# Refining a nanobody against a GIY-YIG domain protein

The starting design was a 118-residue nanobody (VHH) directed at a GIY-YIG domain-containing protein from Bacteroidota.

Target sequence: MYYCYIIYSQKLDKFYIGSTGDVEGRLQRHNTSNKGFTSTGKPWKLKYFEAFEEKSDAMKREAQLKKWKSRDAILKLIEEF

Starting nanobody: QVQLVEYGGGSVQAGGYLRLSCVASGSLRGIKSVGWYRQAPGKERELVASIYGGGITEYADSVKGRFTISRDNAKNTVYLQMNSLKPEDTAVYYCAAGRYGGTFVTYWGQGTQVTVSS

Computed backbone of the complex, before any changes:
Amino acid sequence: MYYCYIIYSQKLDKFYIGSTGDVEGRLQRHNTSNKGFTSTGKPWKLKYFEAFEEKSDAMKREAQLKKWKSRDAILKLIEEF
Amino acid sequence: QVQLVEYGGGSVQAGGYLRLSCVASGSLRGIKSVGWYRQAPGKERELVASIYGGGITEYADSVKGRFTISRDNAKNTVYLQMNSLKPEDTAVYYCAAGRYGGTFVTYWGQGTQVTVSS
Repeated sequence: MYYCYIIYSQKLDKFYIGSTGDVEGRLQRHNTSNKGFTSTGKPWKLKYFEAFEEKSDAMKREAQLKKWKSRDAILKLIEEF
Repeated sequence: QVQLVEYGGGSVQAGGYLRLSCVASGSLRGIKSVGWYRQAPGKERELVASIYGGGITEYADSVKGRFTISRDNAKNTVYLQMNSLKPEDTAVYYCAAGRYGGTFVTYWGQGTQVTVSS
């Protein structure tokens, strides 16, 4: 099971989109690492995820969401149905 | 627990239109998306369209520009408007709801037949 996820930094007021086989472990790494973009925005909160059977599909969705380049679309996507 | 019932299937000539409805009973709390899948004889079930929170929609390439998914929250109903129908659109259409989004379906409807004749 693979995931496309969206996390939020209140400090930066920014969203970050990624994909992983382990959302809990990846979120913990975002919140403990001192390297990379996300290290400046700790703490990060999980706001949304989608599940896929194939890794390639989760990565494709990650790329798709990143191409939107639209905070408004991300905010709409994570709204309750 | 959610139950999904599809309405609006039938037979139509190529170039015609149909509107499918998916009525949900029970709570949609925790549901991330509702979508339509279809399965033609001898083929695998495929995603046609999905609607997410905030009205975000997604479509298969084969139906973009012809099909429109929408919802009516007051009626707990999701619609699929199918325009410019082709014989290749002939299939059983299933409503599906997912708690996890993506391609992971939690609830299926029973399906409704759509037949498009040339």

Residues are numbered sequentially along each chain, not by an antibody scheme. All structures and binding effects described here were computed and would need experiments to confirm them.

In the starting model, binder residues L28, I31, V34, I51 and R71 surrounded the target's terminal F81. CDR2 lay against the target's helices, with binder E58 forming a salt bridge to target R61 and a hydrogen bond to target Q64. CDR3 met the target strand at F49 and A51. This nanobody served as the first working design.

## Mutant 1: K32Q, V34M, F104G

In CDR1, K32 hydrogen-bonded to the backbone of target F49 and V34 touched target F81; in CDR3, F104 rested on target M1 and A51. In terms of predicted binding, these mutations were a large step backward from the working design. No reliable pose emerged. Losing the phenyl ring may have mattered, but its effect could not be separated from the others.

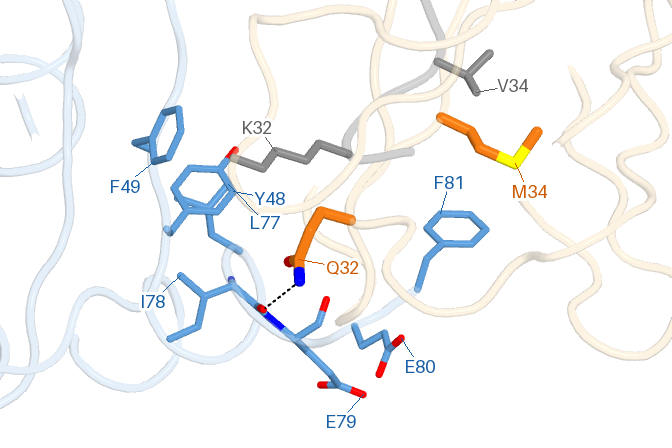
K32Q and V34M near target F49 and F81, with old side chains gray, new ones orange and target residues blue. Each close-up shows one of several predicted models, with close polar atoms joined by dashes; some don't hold up in repeat predictions, and the text doesn't count them.

## Mutant 2: G53A

G53, in CDR2, only grazed target K76, L77 and E79 through F81. Given G53A, the mutant was expected to fall far short of the working design. It had no dependable placement, suggesting that even a methyl group crowded the site or that the loop needed glycine's backbone freedom.

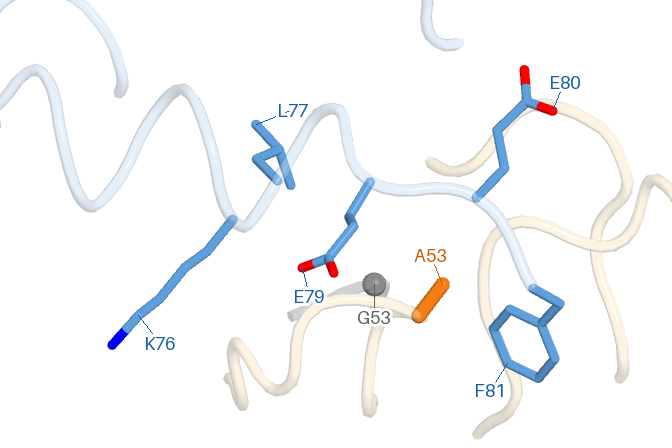
G53A beside target K76, L77, E80 and F81.

## Mutant 3: I31V, G53Q, G54D

I31 in CDR1 touched target F81, G53 skirted the target's last residues, and G54 shared a backbone hydrogen bond with target K76. On this prediction, the mutations would make binding much weaker. The pose was uncertain. Replacing G53 could have sufficed, although aspartate also brought negative charge near target E79 and E80.

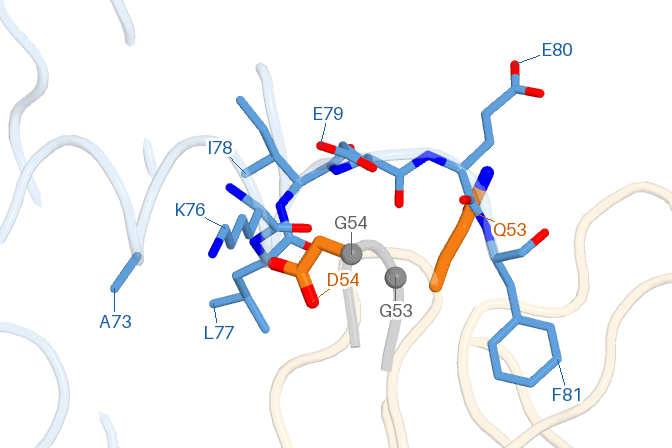
G53Q and G54D overlaid on the earlier pose, near target K76, E79 and E80.

## Mutant 4: V34W

V34 offered a small hydrophobic surface to target F81. The computed verdict on V34W was strongly detrimental. No convincing complex formed, perhaps because the indole took up space that the target's ring needed.

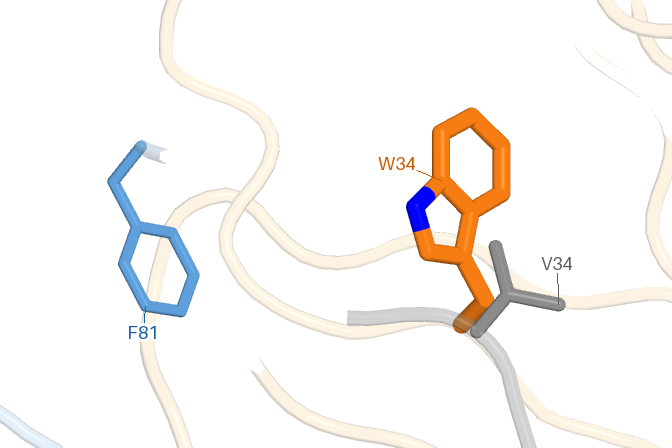
V34W next to target F81.

## Mutant 5: G53P

This mutation put proline at the CDR2 glycine that brushed target K76 through F81. For modelled binding, G53P was a major setback, with no settled pose. Proline adds bulk and restricts the backbone, so either explanation offered for alanine could apply.

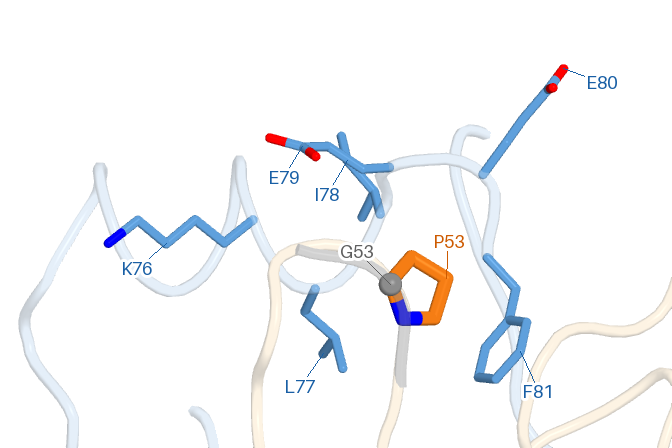
G53P overlaid on the earlier pose, near target L77, E80 and F81.

## Mutant 6: K32M, V34F, Y100T

K32 bonded to the backbone of target F49, and V34 touched target F81. In CDR3, Y100 lay against target F49 and shared a backbone hydrogen bond with target A51. With these mutations, the nanobody was expected to bind far less well than the working design. It could not be placed reliably. Plausible causes included the loss of lysine's hydrogen-bond donor, crowding at position 34 and removal of the tyrosine ring.

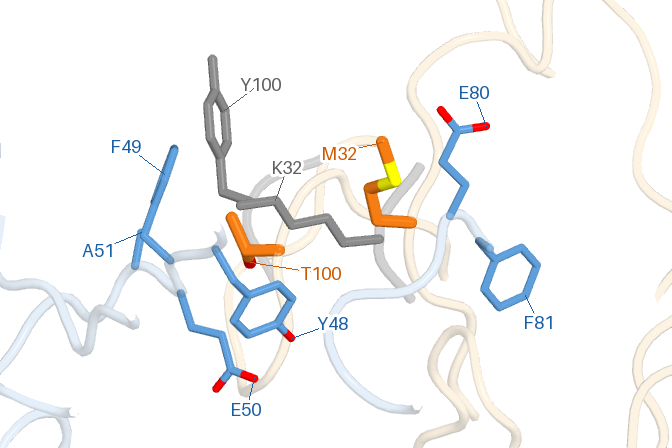
K32M and Y100T overlaid on the earlier pose, near target F49 and A51.

## Mutant 7: I51T, Y52W, G101N

In CDR2, I51 touched target F81 and Y52 lay against target E50 and L77; in CDR3, G101 scarcely reached target E50 and A51. These mutations were predicted to strengthen binding, and the mutant became the working design.

The pose shifted. Binder T51 had no steady contact, while W52 rested on target E50 and hydrogen-bonded to target Y48 and E50. Binder N101 also met target E50, and both N101 and F104 formed backbone hydrogen bonds with target A51. Binder Y100 gained target M1, and F104 gained target F52. Meanwhile, binder L28 and V34 left target F81, and K32 lost its bond to target F49.

The nanobody appeared to have traded part of its hold on the terminus for closer pairing with the strand. Tryptophan's broad ring and NH donor plausibly suited that surface, but no single mutation could be credited.

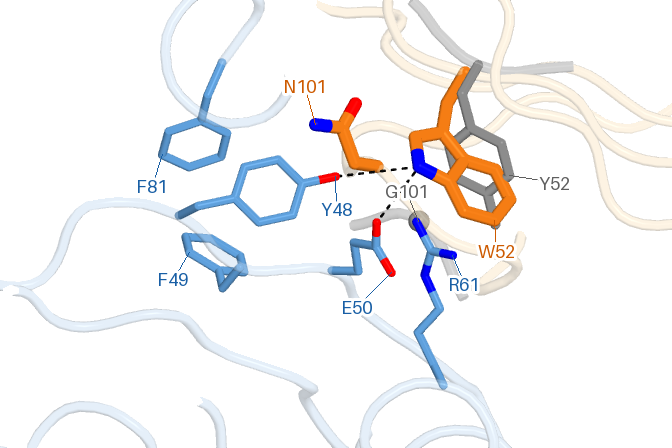
Y52W and G101N near target Y48, F49 and E50, with the old binder overlaid on the new pose.

## Mutant 8: N101L, G102Y, T103M

These CDR3 residues now followed the target strand: N101 met E50, G102 skimmed E50 through F52, and T103 touched F52. Binder N101 and T103 both made backbone hydrogen bonds with target A51. The mutations were predicted to be highly detrimental. No trustworthy pose remained, possibly because bulkier side chains disturbed the backbone pairing.

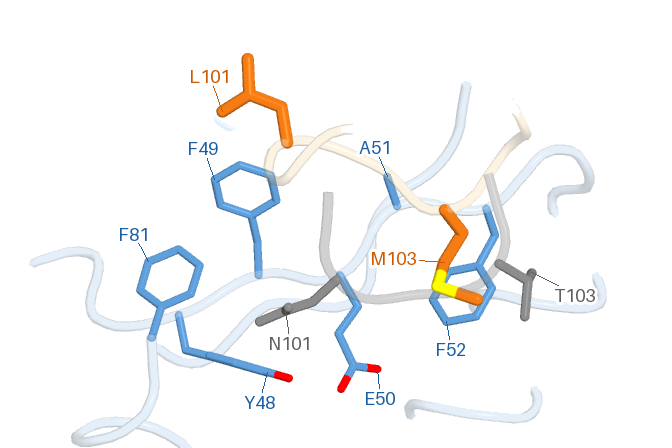
T103M and N101L overlaid on the earlier pose, along target E50, A51 and F52.

## Mutant 9: N101W

N101 lay against target E50 while its backbone bonded to target A51. In predicted binding, N101W was a long step back from the working design. The complex was poorly defined; a large indole probably fitted badly where a compact amide had sat.

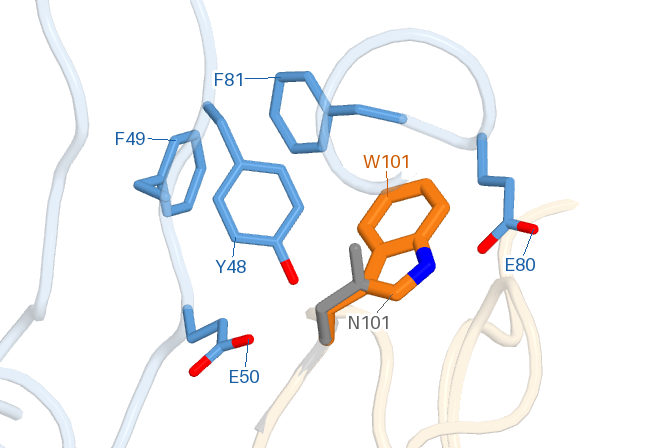
N101W overlaid on the earlier pose, near target Y48, F49 and E50.

## Mutant 10: I56P, Y100I, G102P

I56 in CDR2 touched target L77, Y100 covered target M1, F49 and A51, and G102 lightly met the strand. Given these mutations, binding was expected to fall well below that of the working design. No clear pose was found. Proline lacks a backbone NH and may have distorted either loop, while isoleucine offered no flat ring.

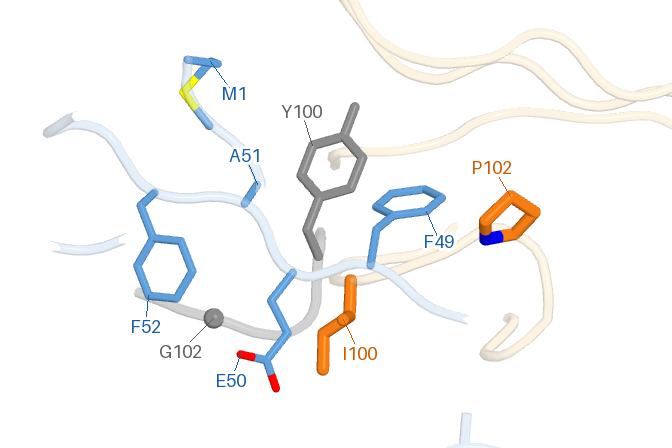
Y100I and G102P near target M1, F49 and A51.

## Mutant 11: T103M

T103 touched target F52 and shared a backbone hydrogen bond with target A51. On this prediction, T103M alone would weaken binding greatly. The nanobody lacked a credible placement. Threonine's short, beta-branched side chain favors an extended backbone, which may have supported pairing with the strand.

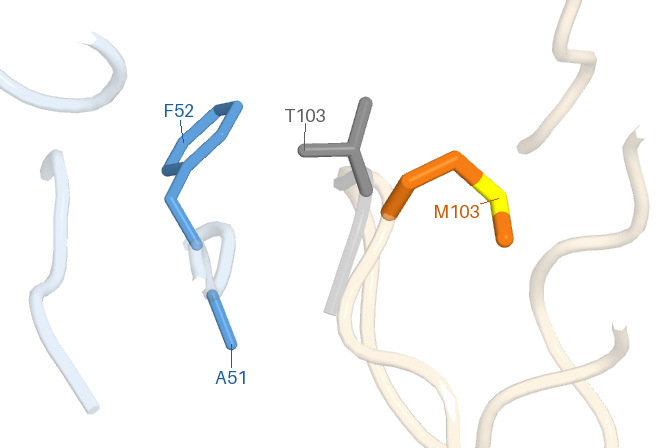
T103M overlaid on the earlier pose, beside target A51 and F52.

## Mutant 12: N101V

Valine replaced the asparagine that met target E50 and A51. The computed verdict was severely detrimental, again without a reliable pose. Since valine is close to asparagine in size, bulk alone seemed insufficient to explain the losses here; polarity or backbone preference probably mattered too.

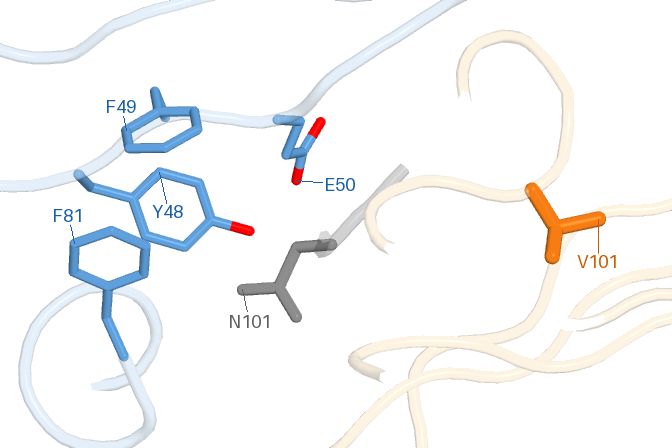
N101V overlaid on the earlier pose, near target F49 and E50.

## Mutant 13: W52Y, N101G, F104P

W52 hydrogen-bonded to target Y48 and E50, and N101 met target E50 and A51. F104 contacted target M1 and A51 through E53, with a backbone hydrogen bond to A51. For modelled binding, the combination was a steep decline. No pose was dependable. Two mutations reversed earlier changes, but proline also removed a ring and a backbone NH, leaving the cause ambiguous.

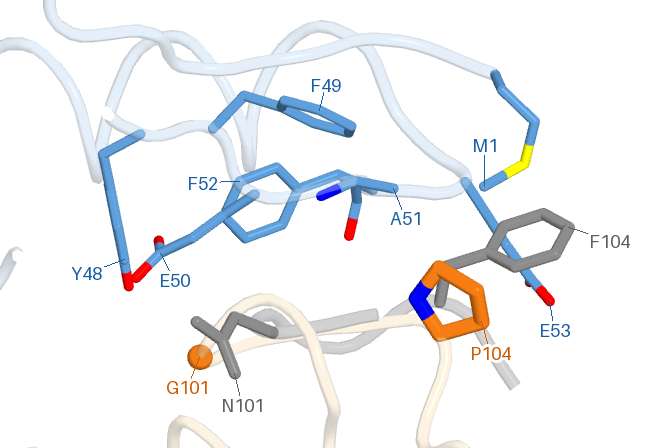
F104P and N101G along target M1 and E50 through E53.

## Mutant 14: V34M, N101G, F104L

V34 no longer had a steady target contact, whereas N101 and F104 both bonded to the backbone of target A51. This mutant was expected to trail the working design by a wide margin. Its placement was unresolved. Glycine may have loosened CDR3, and leucine may have covered less surface than phenylalanine.

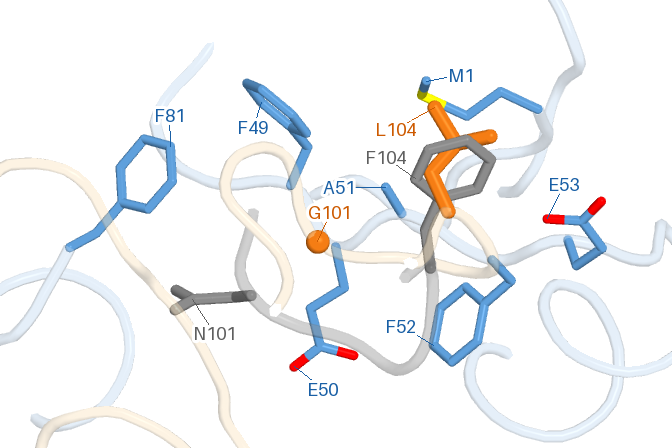
F104L and N101G overlaid on the earlier pose, near target M1, E50 and F52.

## Mutant 15: G53N, Y100N, F104Y

G53 just reached target E80, Y100 covered target M1, F49 and A51, and F104 spanned target M1 and A51 through E53. The prediction was for much weaker binding.

Binder N53 and Y104 kept their predecessors' contacts, but N100 retained only target A51. Binder W52 lost its hydrogen bond to target E50, and N101 lost its side contact with that residue. The missing ring at position 100 was a plausible cause, though it was not tested alone.

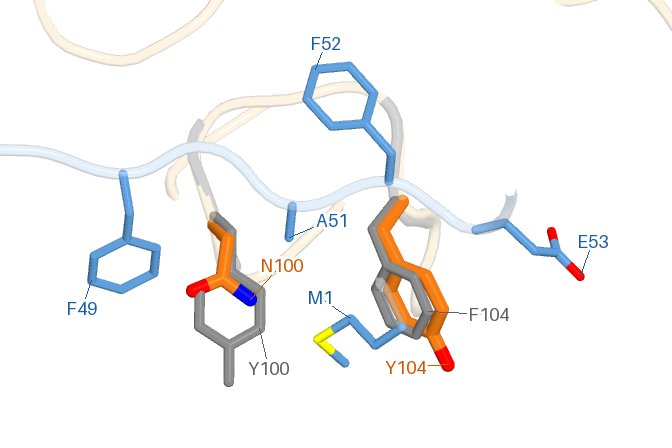
F104Y and Y100N near target M1, F49, A51 and F52.

## Mutant 16: W52Y, Y100W, F104Q

W52 engaged target Y48 and E50, while Y100 and F104 both touched target M1 and A51. Together, the mutations were predicted to be very damaging. No secure pose emerged, perhaps because all of these aromatic contacts were reshaped at once.

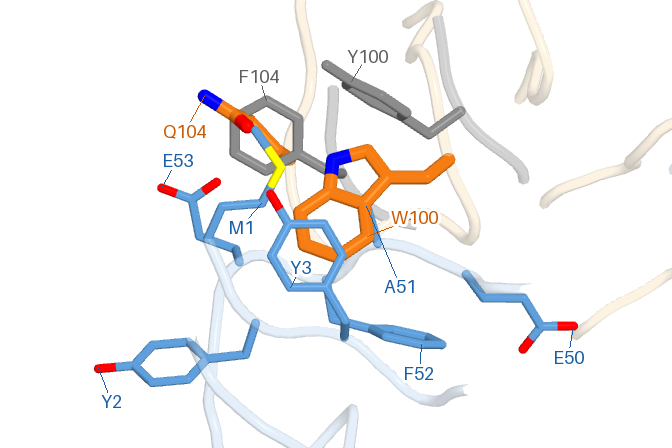
Y100W and F104Q overlaid on the earlier pose, near target M1, A51 and F52.

## Mutant 17: F104N

F104 rested on target M1, A51, F52 and E53. In terms of computed binding, F104N was far behind the working design.

Binder N104 still touched target M1 and A51 and bonded to the latter's backbone, but no longer met target F52 or E53. Binder V105 gained a backbone hydrogen bond to target E53, while I56 lost target L77 and Y100 lost target M1. Polar bonds apparently could not replace the phenyl ring's hydrophobic coverage.

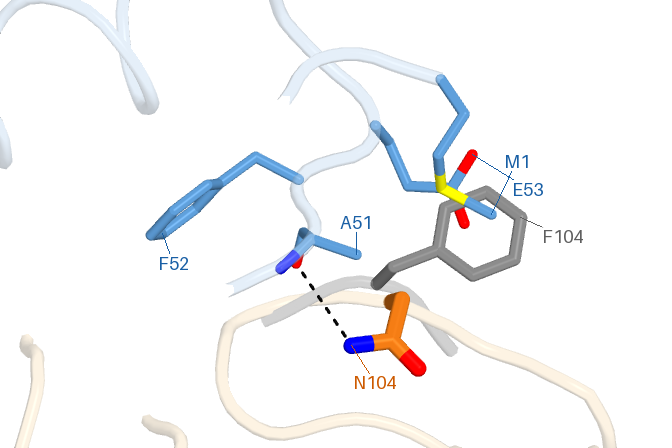
F104N beside target M1, A51, F52 and E53.

## Mutant 18: I56V

I56, in CDR2, lay against target L77. Given I56V, the mutant was expected to surpass the working design, and it was carried forward. The shorter V56 only brushed target R61 and L77, so the contacts did not explain the gain.

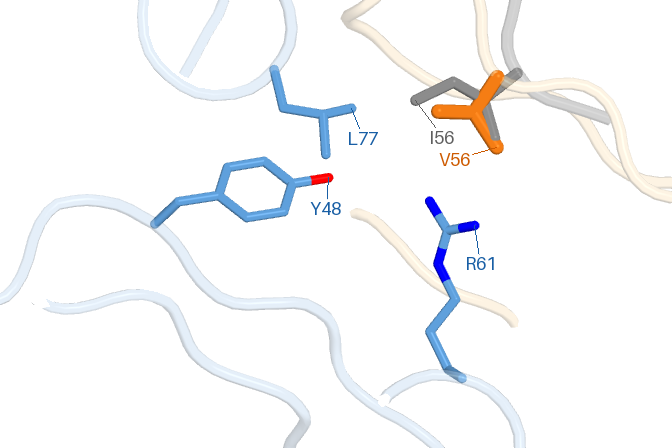
I56V near target Y48, R61 and L77.

## What the predictions favor

The best design was mutant 18, carrying I51T, Y52W, I56V and G101N. It was predicted to bind far better than the start, although confidence in its interface was moderate.

Final nanobody: QVQLVEYGGGSVQAGGYLRLSCVASGSLRGIKSVGWYRQAPGKERELVASTWGGGVTEYADSVKGRFTISRDNAKNTVYLQMNSLKPEDTAVYYCAAGRYNGTFVTYWGQGTQVTVSS

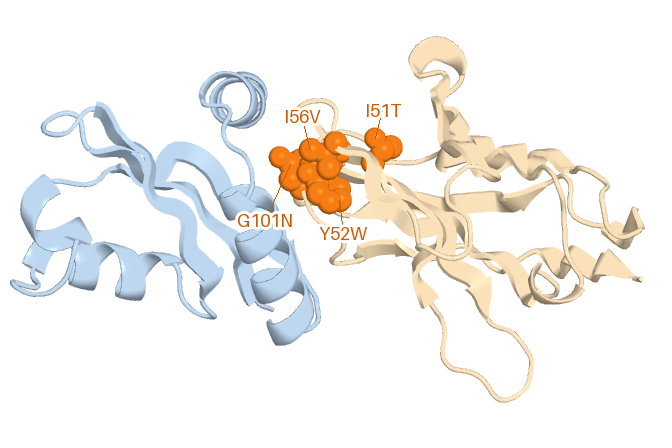
The final complex, with the target pale blue, the binder pale orange and the mutated side chains as orange spheres.

The predictions favored a binder that followed the target strand from Y48 to F52. In CDR3, N101, T103 and F104 made backbone hydrogen bonds with target A51, with compact polar side chains preferred at 101 and 103. Aromatic Y100 and F104 flanked them, covering target M1, F49, A51 and F52.

In CDR2, the favored arrangement placed tryptophan at 52 against target Y48 and E50, the backbone of G54 bonded to target E80, and acidic E58 opposite target R61. Valine was preferred to isoleucine at 56.

The changes to avoid were hydrophobic replacements at binder 101, methionine at 103, a small polar residue at 104 and, at least in the starting pose, a side chain at 53 or tryptophan at 34. Mutations at binder 100 and 102 also fared poorly, but only ever appeared alongside others.